# Mutating a nanobody against an IclR family regulator

The target is an IclR family transcriptional regulator from Burkholderiaceae.

Target sequence: MMSLVNTAIGRSFAAGMTDDVLAGLLADEPVRLAGRAAQADDAFRARLAQIRDEGLDFAFDAPVPGIATVAAPVFDHTGSIRLVIAIIGSSRGFPRGPDSALAQALLAATRRLSWRFGWIGA

Starting nanobody, numbered sequentially along the chain: DVQLVESGGGLVQPGGSLRLSCAYSGSIYNIQVYDWYRQAPGKERELVAGIGGPDYPGADSTNYADSVKGRFTISRDSAKNTVYLQMNSLKPEDTAVYYCNALSITTTGIYDYWGQGTQVTVSS

Structure prediction before any mutation:
């Protein structure tokens, strides 16, 4: 199971979940994943709020050194998360920040996919 | 690379029908959605209809712009690698160049592929 706390993909899923669903999953994750995700500390909550606001998340050199990821959620007509799209590359030279060309392309793509699933926006 | 070729455009009277085809080929296993866009003279290109790629969740899922709902139907024949746009009850305001688009998302990049466009003219 992918970590909801330690990966950009996992955090993007977590940011798109309801509080009830997320609370249930975090309660189970520490036992199966060496306990890291059960601690929904202030930094984690702030990270999720940032993802909800910006629509995506980045990870550099973590959990895998040399690897960078940018991930964003896709929603369906109910507003529920349907899937997460991630772009992976070398952390050297990987675009940074939501204003980068890659980030903007990802946001556009996830918005188009969400529209296809009937999502009408925030 | 993905190649898209549109056909089926033409001149039609108001109230008439046309079926556009978009034949697709190439690296099609990573296509998330096929869309039809249109661009009328002096206007911005607008999304008209979309259908999910055959190998992903929601493959048969479709959506339409409000201006065409009930009149246009998008479909896909995966055996023929073709997406169709059936356009019924055509109006002069449907006059535009229609473009097929495929959105490809891979682990390393996001790519839009466009066809050359096909002209639809609705005129008396």
């Amino acid at each position: 199971m992918m970590s909801l706390v330690n990966t950009a993909i996992g955090r993007s899923f977590a940011a798109g979940m309801t509080d009830d669903v997320l609370a249930g999953l975090l309660a189970d994750e520490p036992v199966r994943l060496a306990g890291r995700a059960a601690q929904a500390d202030d930094a984690f909550r702030a990270r999720l709020a940032q993802i909800r606001d910006e629509g995506l998340d980045f990870a550099f050199d973590a959990p895998v050194p040399g690897i960078a990821t940018v991930a964003a959620p896709v929603f369906d007509h109910t507003g529920s998360i349907r899937l997460v799209i991630a772009i992976i590359g070398s952390s050297r030279g990987f675009p940074r920040g939501p204003d980068s060309a890659l980030a903007q392309a990802l946001l556009a793509a996830t918005r188009r996919l969400s529209w296809r699933f009937g999502w009408i926006g925030a | 690379d993905v190649q898209l070729v549109e056909s089926g455009g033409g001149l039609v009277q108001p109230g008439g029908s046309l079926r556009l085809s978009c034949a697709y080929s190439g690296s099609i296993y990573n296509i998330q959605v096929y869309d039809w866009y249109r661009q009328a003279p002096g206007k911005e290109r607008e999304l008209v209809a979309g259908i999910g790629g055959p190998d992903y969740p929601g493959a048969d899922s479709t959506n339409y712009a409000d201006s065409v709902k009930g009149r246009f139907t998008i479909s896909r024949d995966s055996a023929k690698n073709t997406v169709y746009l059936q356009m019924n009850s055509l109006k002069p305001e449907d006059t535009a160049v229609y473009y097929c688009n495929a959105l490809s998302i891979t682990t390393t990049g996001i790519y839009d592929y466009w066809g050359q466009g096909t002209q639809v003219t609705v005129s008396s």

Every structure and outcome here reflects how a prediction model sees the interface, and none is a lab measurement.

## CDR2 and its neighbors

What G58A does, basically, is leave predicted binding as it was. The binder's G58, in CDR2, only grazes the target's helix residues R116 and F117. Alanine rests its methyl group against F117, and binder Y56 settles against target L113 and F117. The extra nonpolar contact brings no clear benefit, so the starting design remains the incumbent, the best design so far.

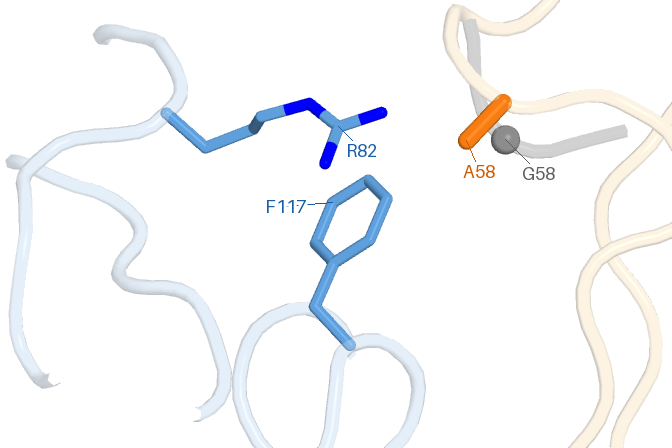
G58A near target R82 and F117, with the old side chain in gray, the new one in orange and target residues in blue. In every panel, a dashed line is a polar contact in that particular model; the text follows the consensus of the predictions, so the two can differ.

Next is D35E/I51Q, and predicted affinity worsens. In the incumbent, D35 in CDR1 forms a salt bridge with target R112, while I51 in CDR2 brushes target R116. The variant cannot be placed reliably on the target. Glutamate keeps the charge but may be too long for that bridge, though I51Q could just as well be responsible. Both are dropped.

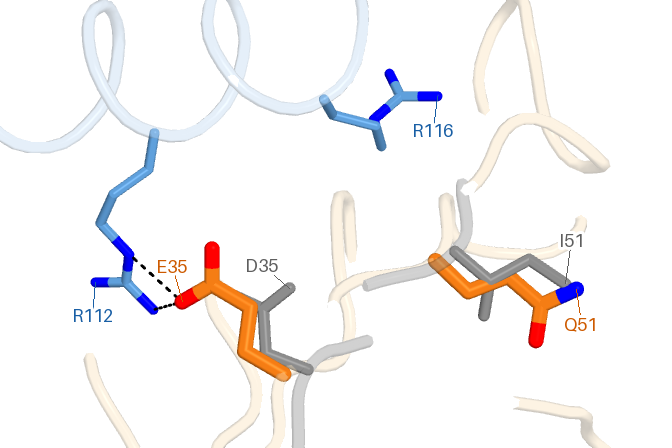
D35E/I51Q with target R112 and R116.

Here is the call for G52E/T108Q: predicted binding is down. Binder G52 in CDR2 has only a glancing contact with target R116, as does T108 in CDR3 with the target's strand residues I87 and I88. An acid near an arginine sounds attractive, but no dependable binding mode emerges. Glycine may allow a backbone shape that glutamate cannot, although the two mutations can't be separated. Neither is kept.

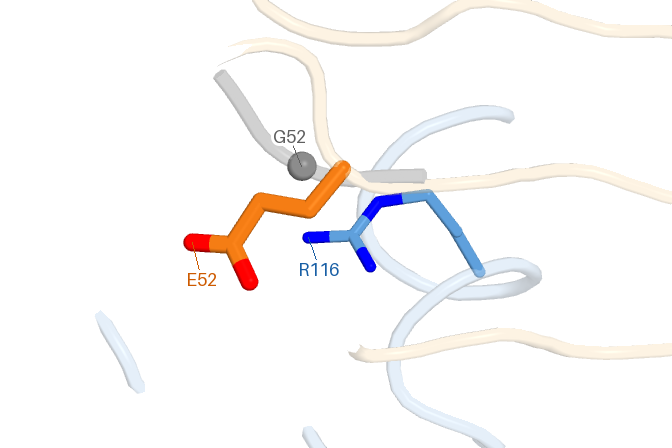
G52E beside target R116.

G58D leaves the nanobody a stronger binder in the prediction. Where glycine hardly reached the target, aspartate lies against F117 and forms a salt bridge with R82 on a target strand. Alanine also reached F117 without helping, so the charge pair is the likely source of the gain. This variant becomes the incumbent.

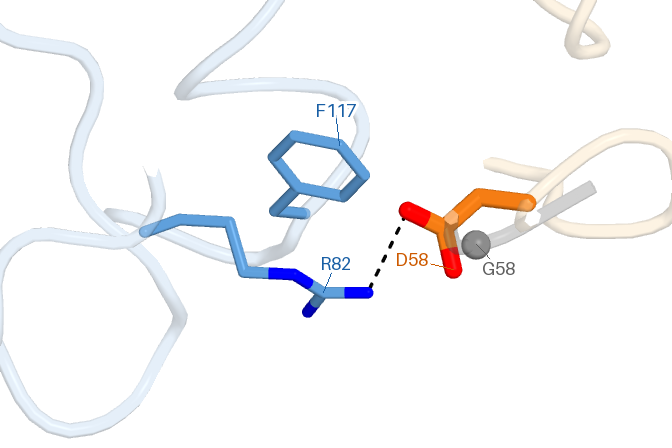
G58D with target R82 and F117.

## CDR1 and CDR3 along the target helix

The predicted effect of V33W is that binding gets much weaker. The binder's V33, in CDR1, sits against target L113 and R116, and with tryptophan there the model finds no convincing complex. The large indole ring probably doesn't fit this close to the helix. V33 stays.

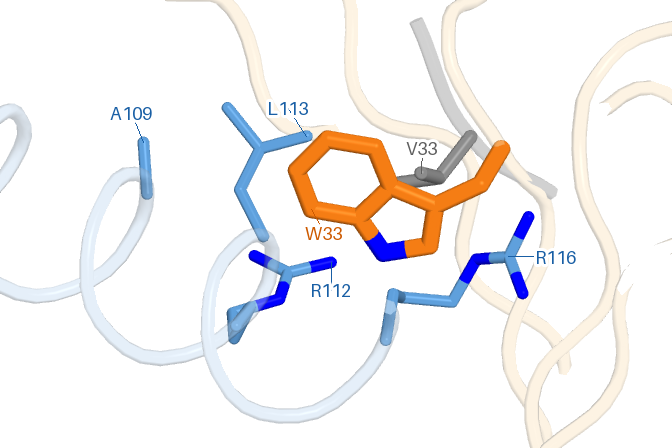
V33W among target A109, R112, L113 and R116.

Q32V/T107A, in essence, makes no difference to predicted binding. In CDR1, valine nestles against target L113, which glutamine only skimmed. In CDR3, residue 107 keeps its backbone-to-backbone hydrogen bond with target I88, a bond that needs no threonine side chain. The pair is tolerated but is not carried forward.

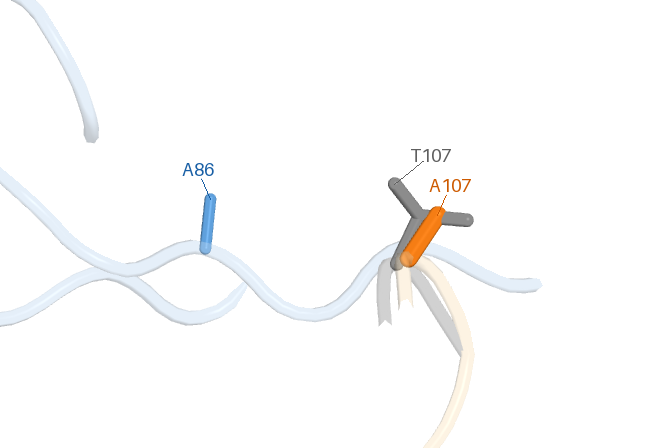
T107A next to target A86.

With D112Q, predicted affinity is maintained. The binder's D112, in CDR3, forms a salt bridge with the target's R112 (the shared number is a coincidence), and glutamine replaces it with a hydrogen bond. A neutral polar partner seems sufficient here, perhaps because binder D35 already offers that arginine a negative charge. The incumbent keeps D112.

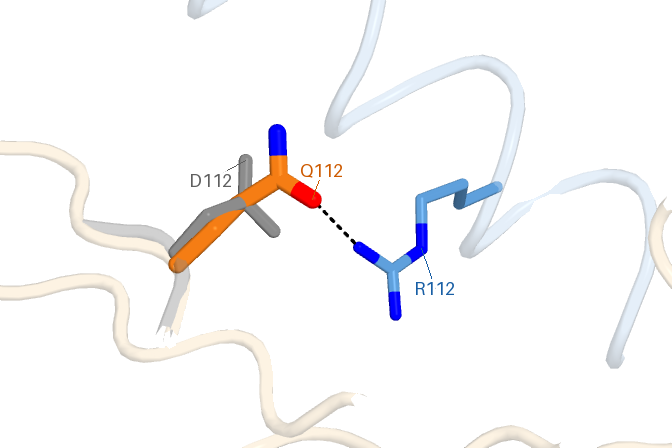
D112Q facing target R112.

For I110L/D112L, the call is that predicted binding is sharply down. Binder I110 in CDR3 normally fills a nonpolar patch between target I87 on the strand and A105, L106 and A109 on the helix. The variant has no trustworthy placement. Leucine branches differently from isoleucine and may fit that patch poorly. At binder position 112, leucine also cannot hydrogen bond to the arginine as aspartate and glutamine do. Either or both could be the cause, and both are discarded.

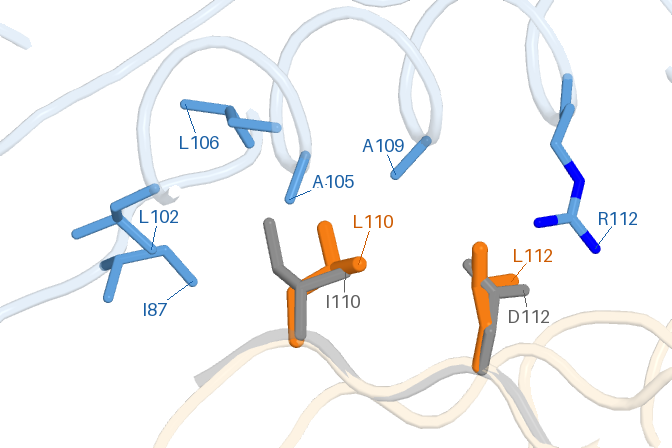
I110L/D112L laid onto the earlier design's pose, with target I87, L102, A105, L106, A109 and R112.

## Around target R112, L113 and R116

V33E/G50S makes the nanobody a much stronger predicted binder. Valine at binder position 33 offered only nonpolar contact with target L113 and R116, whereas glutamate forms salt bridges with both R112 and R116. In CDR2, G50 was scarcely in contact with the target, but serine fits against W115 and R116 and hydrogen bonds to R116. That arginine also gains hydrogen bonds from the binder's Q32 backbone and framework S61.

The two target arginines sit one helical turn apart, so a slim, flexible acid can reach both, which plausibly suits the site better than tryptophan's bulk. Still, neither mutation is tested alone, so the credit belongs to the pair. Both enter the incumbent.

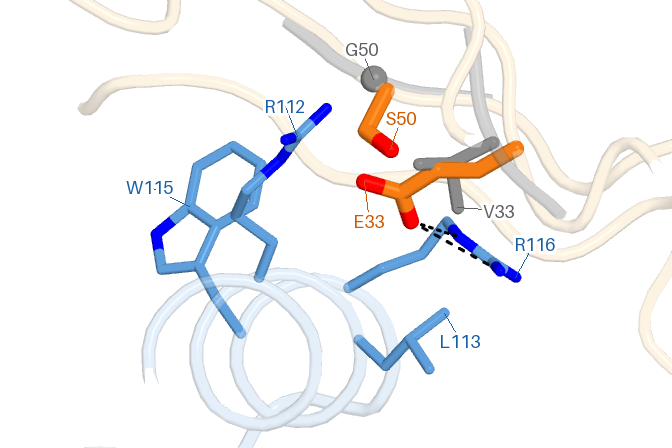
V33E/G50S with target R112, L113, W115 and R116.

L103G is expected to make binding far weaker. The binder's L103, in CDR3, leans on target A109 and R112, and without its side chain the model cannot settle on a complex. Glycine probably leaves a gap against the helix and may also loosen the loop. L103 is retained.

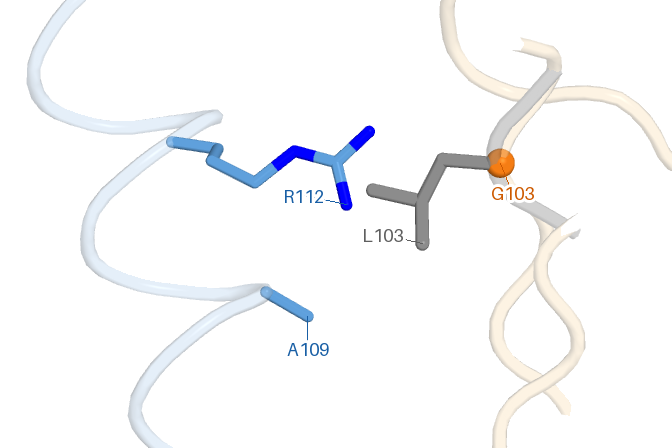
L103G laid onto the earlier design's pose, beside target A109 and R112.

What Q32V/Y56F/T107A does is boost predicted binding. Binder Y56 in CDR2 has no consistent target contact in the incumbent, while phenylalanine tucks against L83 and I85 on the target strand and L113 on the helix. Losing the hydroxyl should make the ring easier to bury among those nonpolar side chains. Binder V32 adds contact with L113 and keeps the backbone hydrogen bond to R116, and E33 now also rests against R116. Binder A107 preserves the backbone bond to target I88.

Q32V/T107A was neutral earlier, which makes Y56F the tempting explanation. That comparison came before V33E/G50S, however, so it doesn't isolate the effect. All three mutations are carried forward.

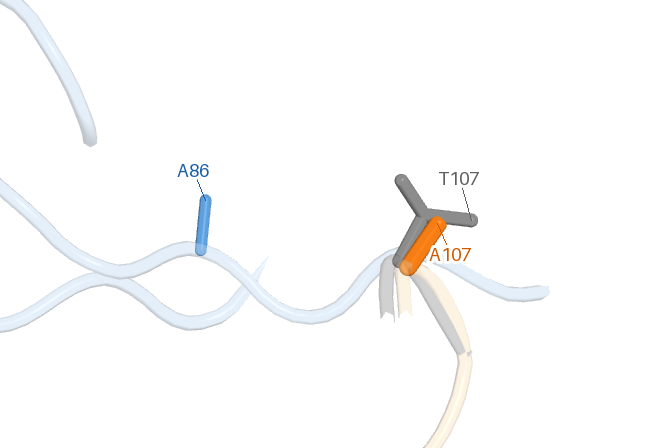
T107A, one of this variant's mutations, near target A86.

## The strand edge and the helix face

On to A107S, where predicted affinity holds steady. Serine makes the same backbone hydrogen bond with target I88 as alanine does. Threonine makes it too, which suggests that the main chain matters more here than the choice among these small side chains. The incumbent keeps A107.

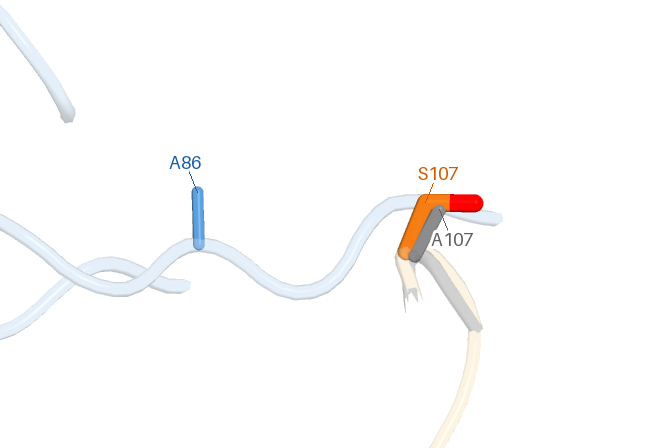
A107S alongside target A86.

The call on I110F is that predicted binding falls steeply. Binder I110 touches target I87, A105 and L106 in the incumbent. Phenylalanine keeps those neighbors and also reaches I85, L102 and A109, so the contacts alone don't explain the loss. The ring may be too large to sit comfortably between strand and helix. Touching more of the target need not mean fitting it better, and I110 stays.

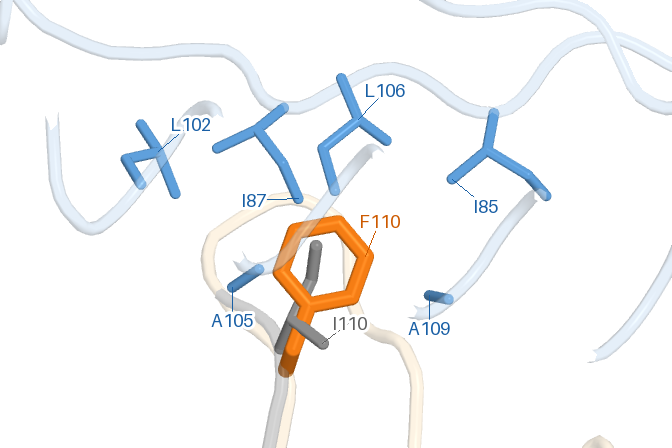
I110F surrounded by target I85, I87, L102, A105, L106 and A109.

S50R leaves the nanobody a far weaker binder, as modelled. Serine sits snugly against target W115 and R116, whereas arginine presses against target R112, bringing like charges together. Framework residues L47 and N63 of the binder lose their packing with W115, and binder E33 loses its contact with target L113. Repulsion and bulk together probably disturb this part of the interface, so S50 is kept.

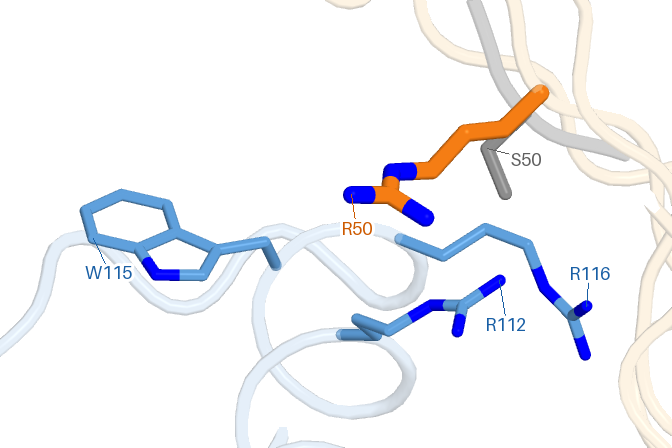
S50R with target R112, W115 and R116.

The predicted result of N101R is much weaker binding. The binder's N101, in CDR3, hydrogen bonds to target R112, and arginine replaces that bond with a nearby positive charge. Binder E33 no longer nestles against target L113 and R116, and S50 comes away from W115. As with S50R, a long cationic side chain beside R112 seems to unsettle contacts well beyond its own. The incumbent stands.

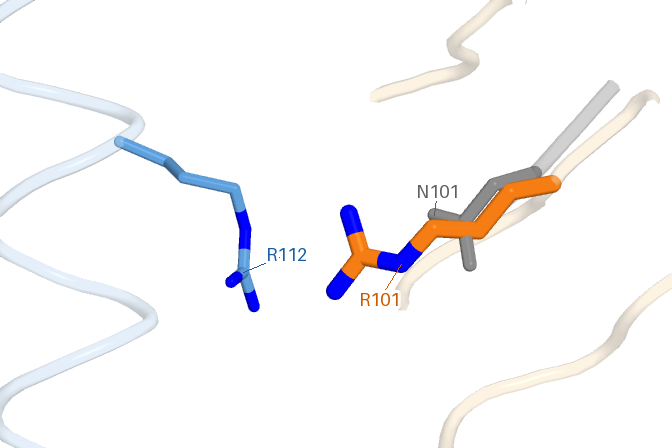
N101R close to target R112.

## What this target wants from a binder

The best design overall carries Q32V/V33E/G50S/Y56F/G58D/T107A. It is predicted to bind far better than the starting nanobody, though confidence in its modelled interface is only moderate.

Final sequence: DVQLVESGGGLVQPGGSLRLSCAYSGSIYNIVEYDWYRQAPGKERELVASIGGPDFPDADSTNYADSVKGRFTISRDSAKNTVYLQMNSLKPEDTAVYYCNALSITATGIYDYWGQGTQVTVSS

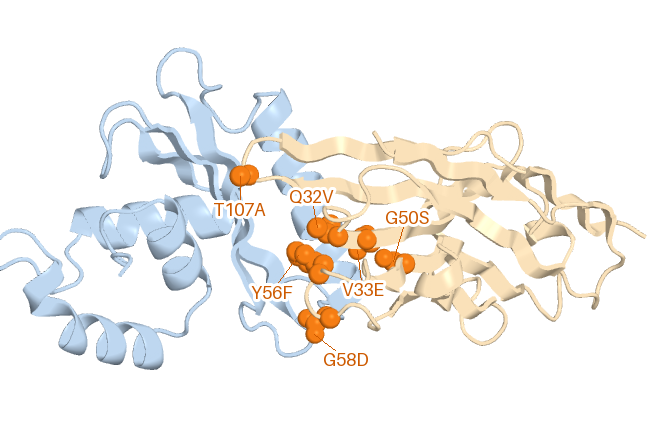
The whole final complex, with the target in pale blue, the binder in pale orange and the side chains that differ from the start as orange spheres.

Above all, the predictions favor acidic and polar partners for the target's arginines. Binder E33 bridges R112 and R116, D35 and D112 pair with R112, and D58 pairs with R82. Binder Y37 and N101 add hydrogen bonds to R112, as S61 does to R116. Binder position 50 favors a small residue such as serine, and position 112 accepts neutral glutamine.

Around that charged center, the predictions favor nonpolar side chains of the right size. Binder L103 lies against target A109 and R112, and I110 sits between I87 and the helix. Binder F56 covers target L83, I85 and L113, with V32 also on L113 and I105 on I85. The binder's framework contributes through L47 and N63 at target W115. Binder position 107 supplies a backbone hydrogen bond to I88 whether it is threonine, alanine or serine.

The predictions argue against arginine near target R112 (binder positions 50 and 101), large aromatics at binder positions 33 and 110, and stripping away the L103 side chain. They also disfavor D35E/I51Q, G52E/T108Q and I110L/D112L, although those results apply only to the pairs.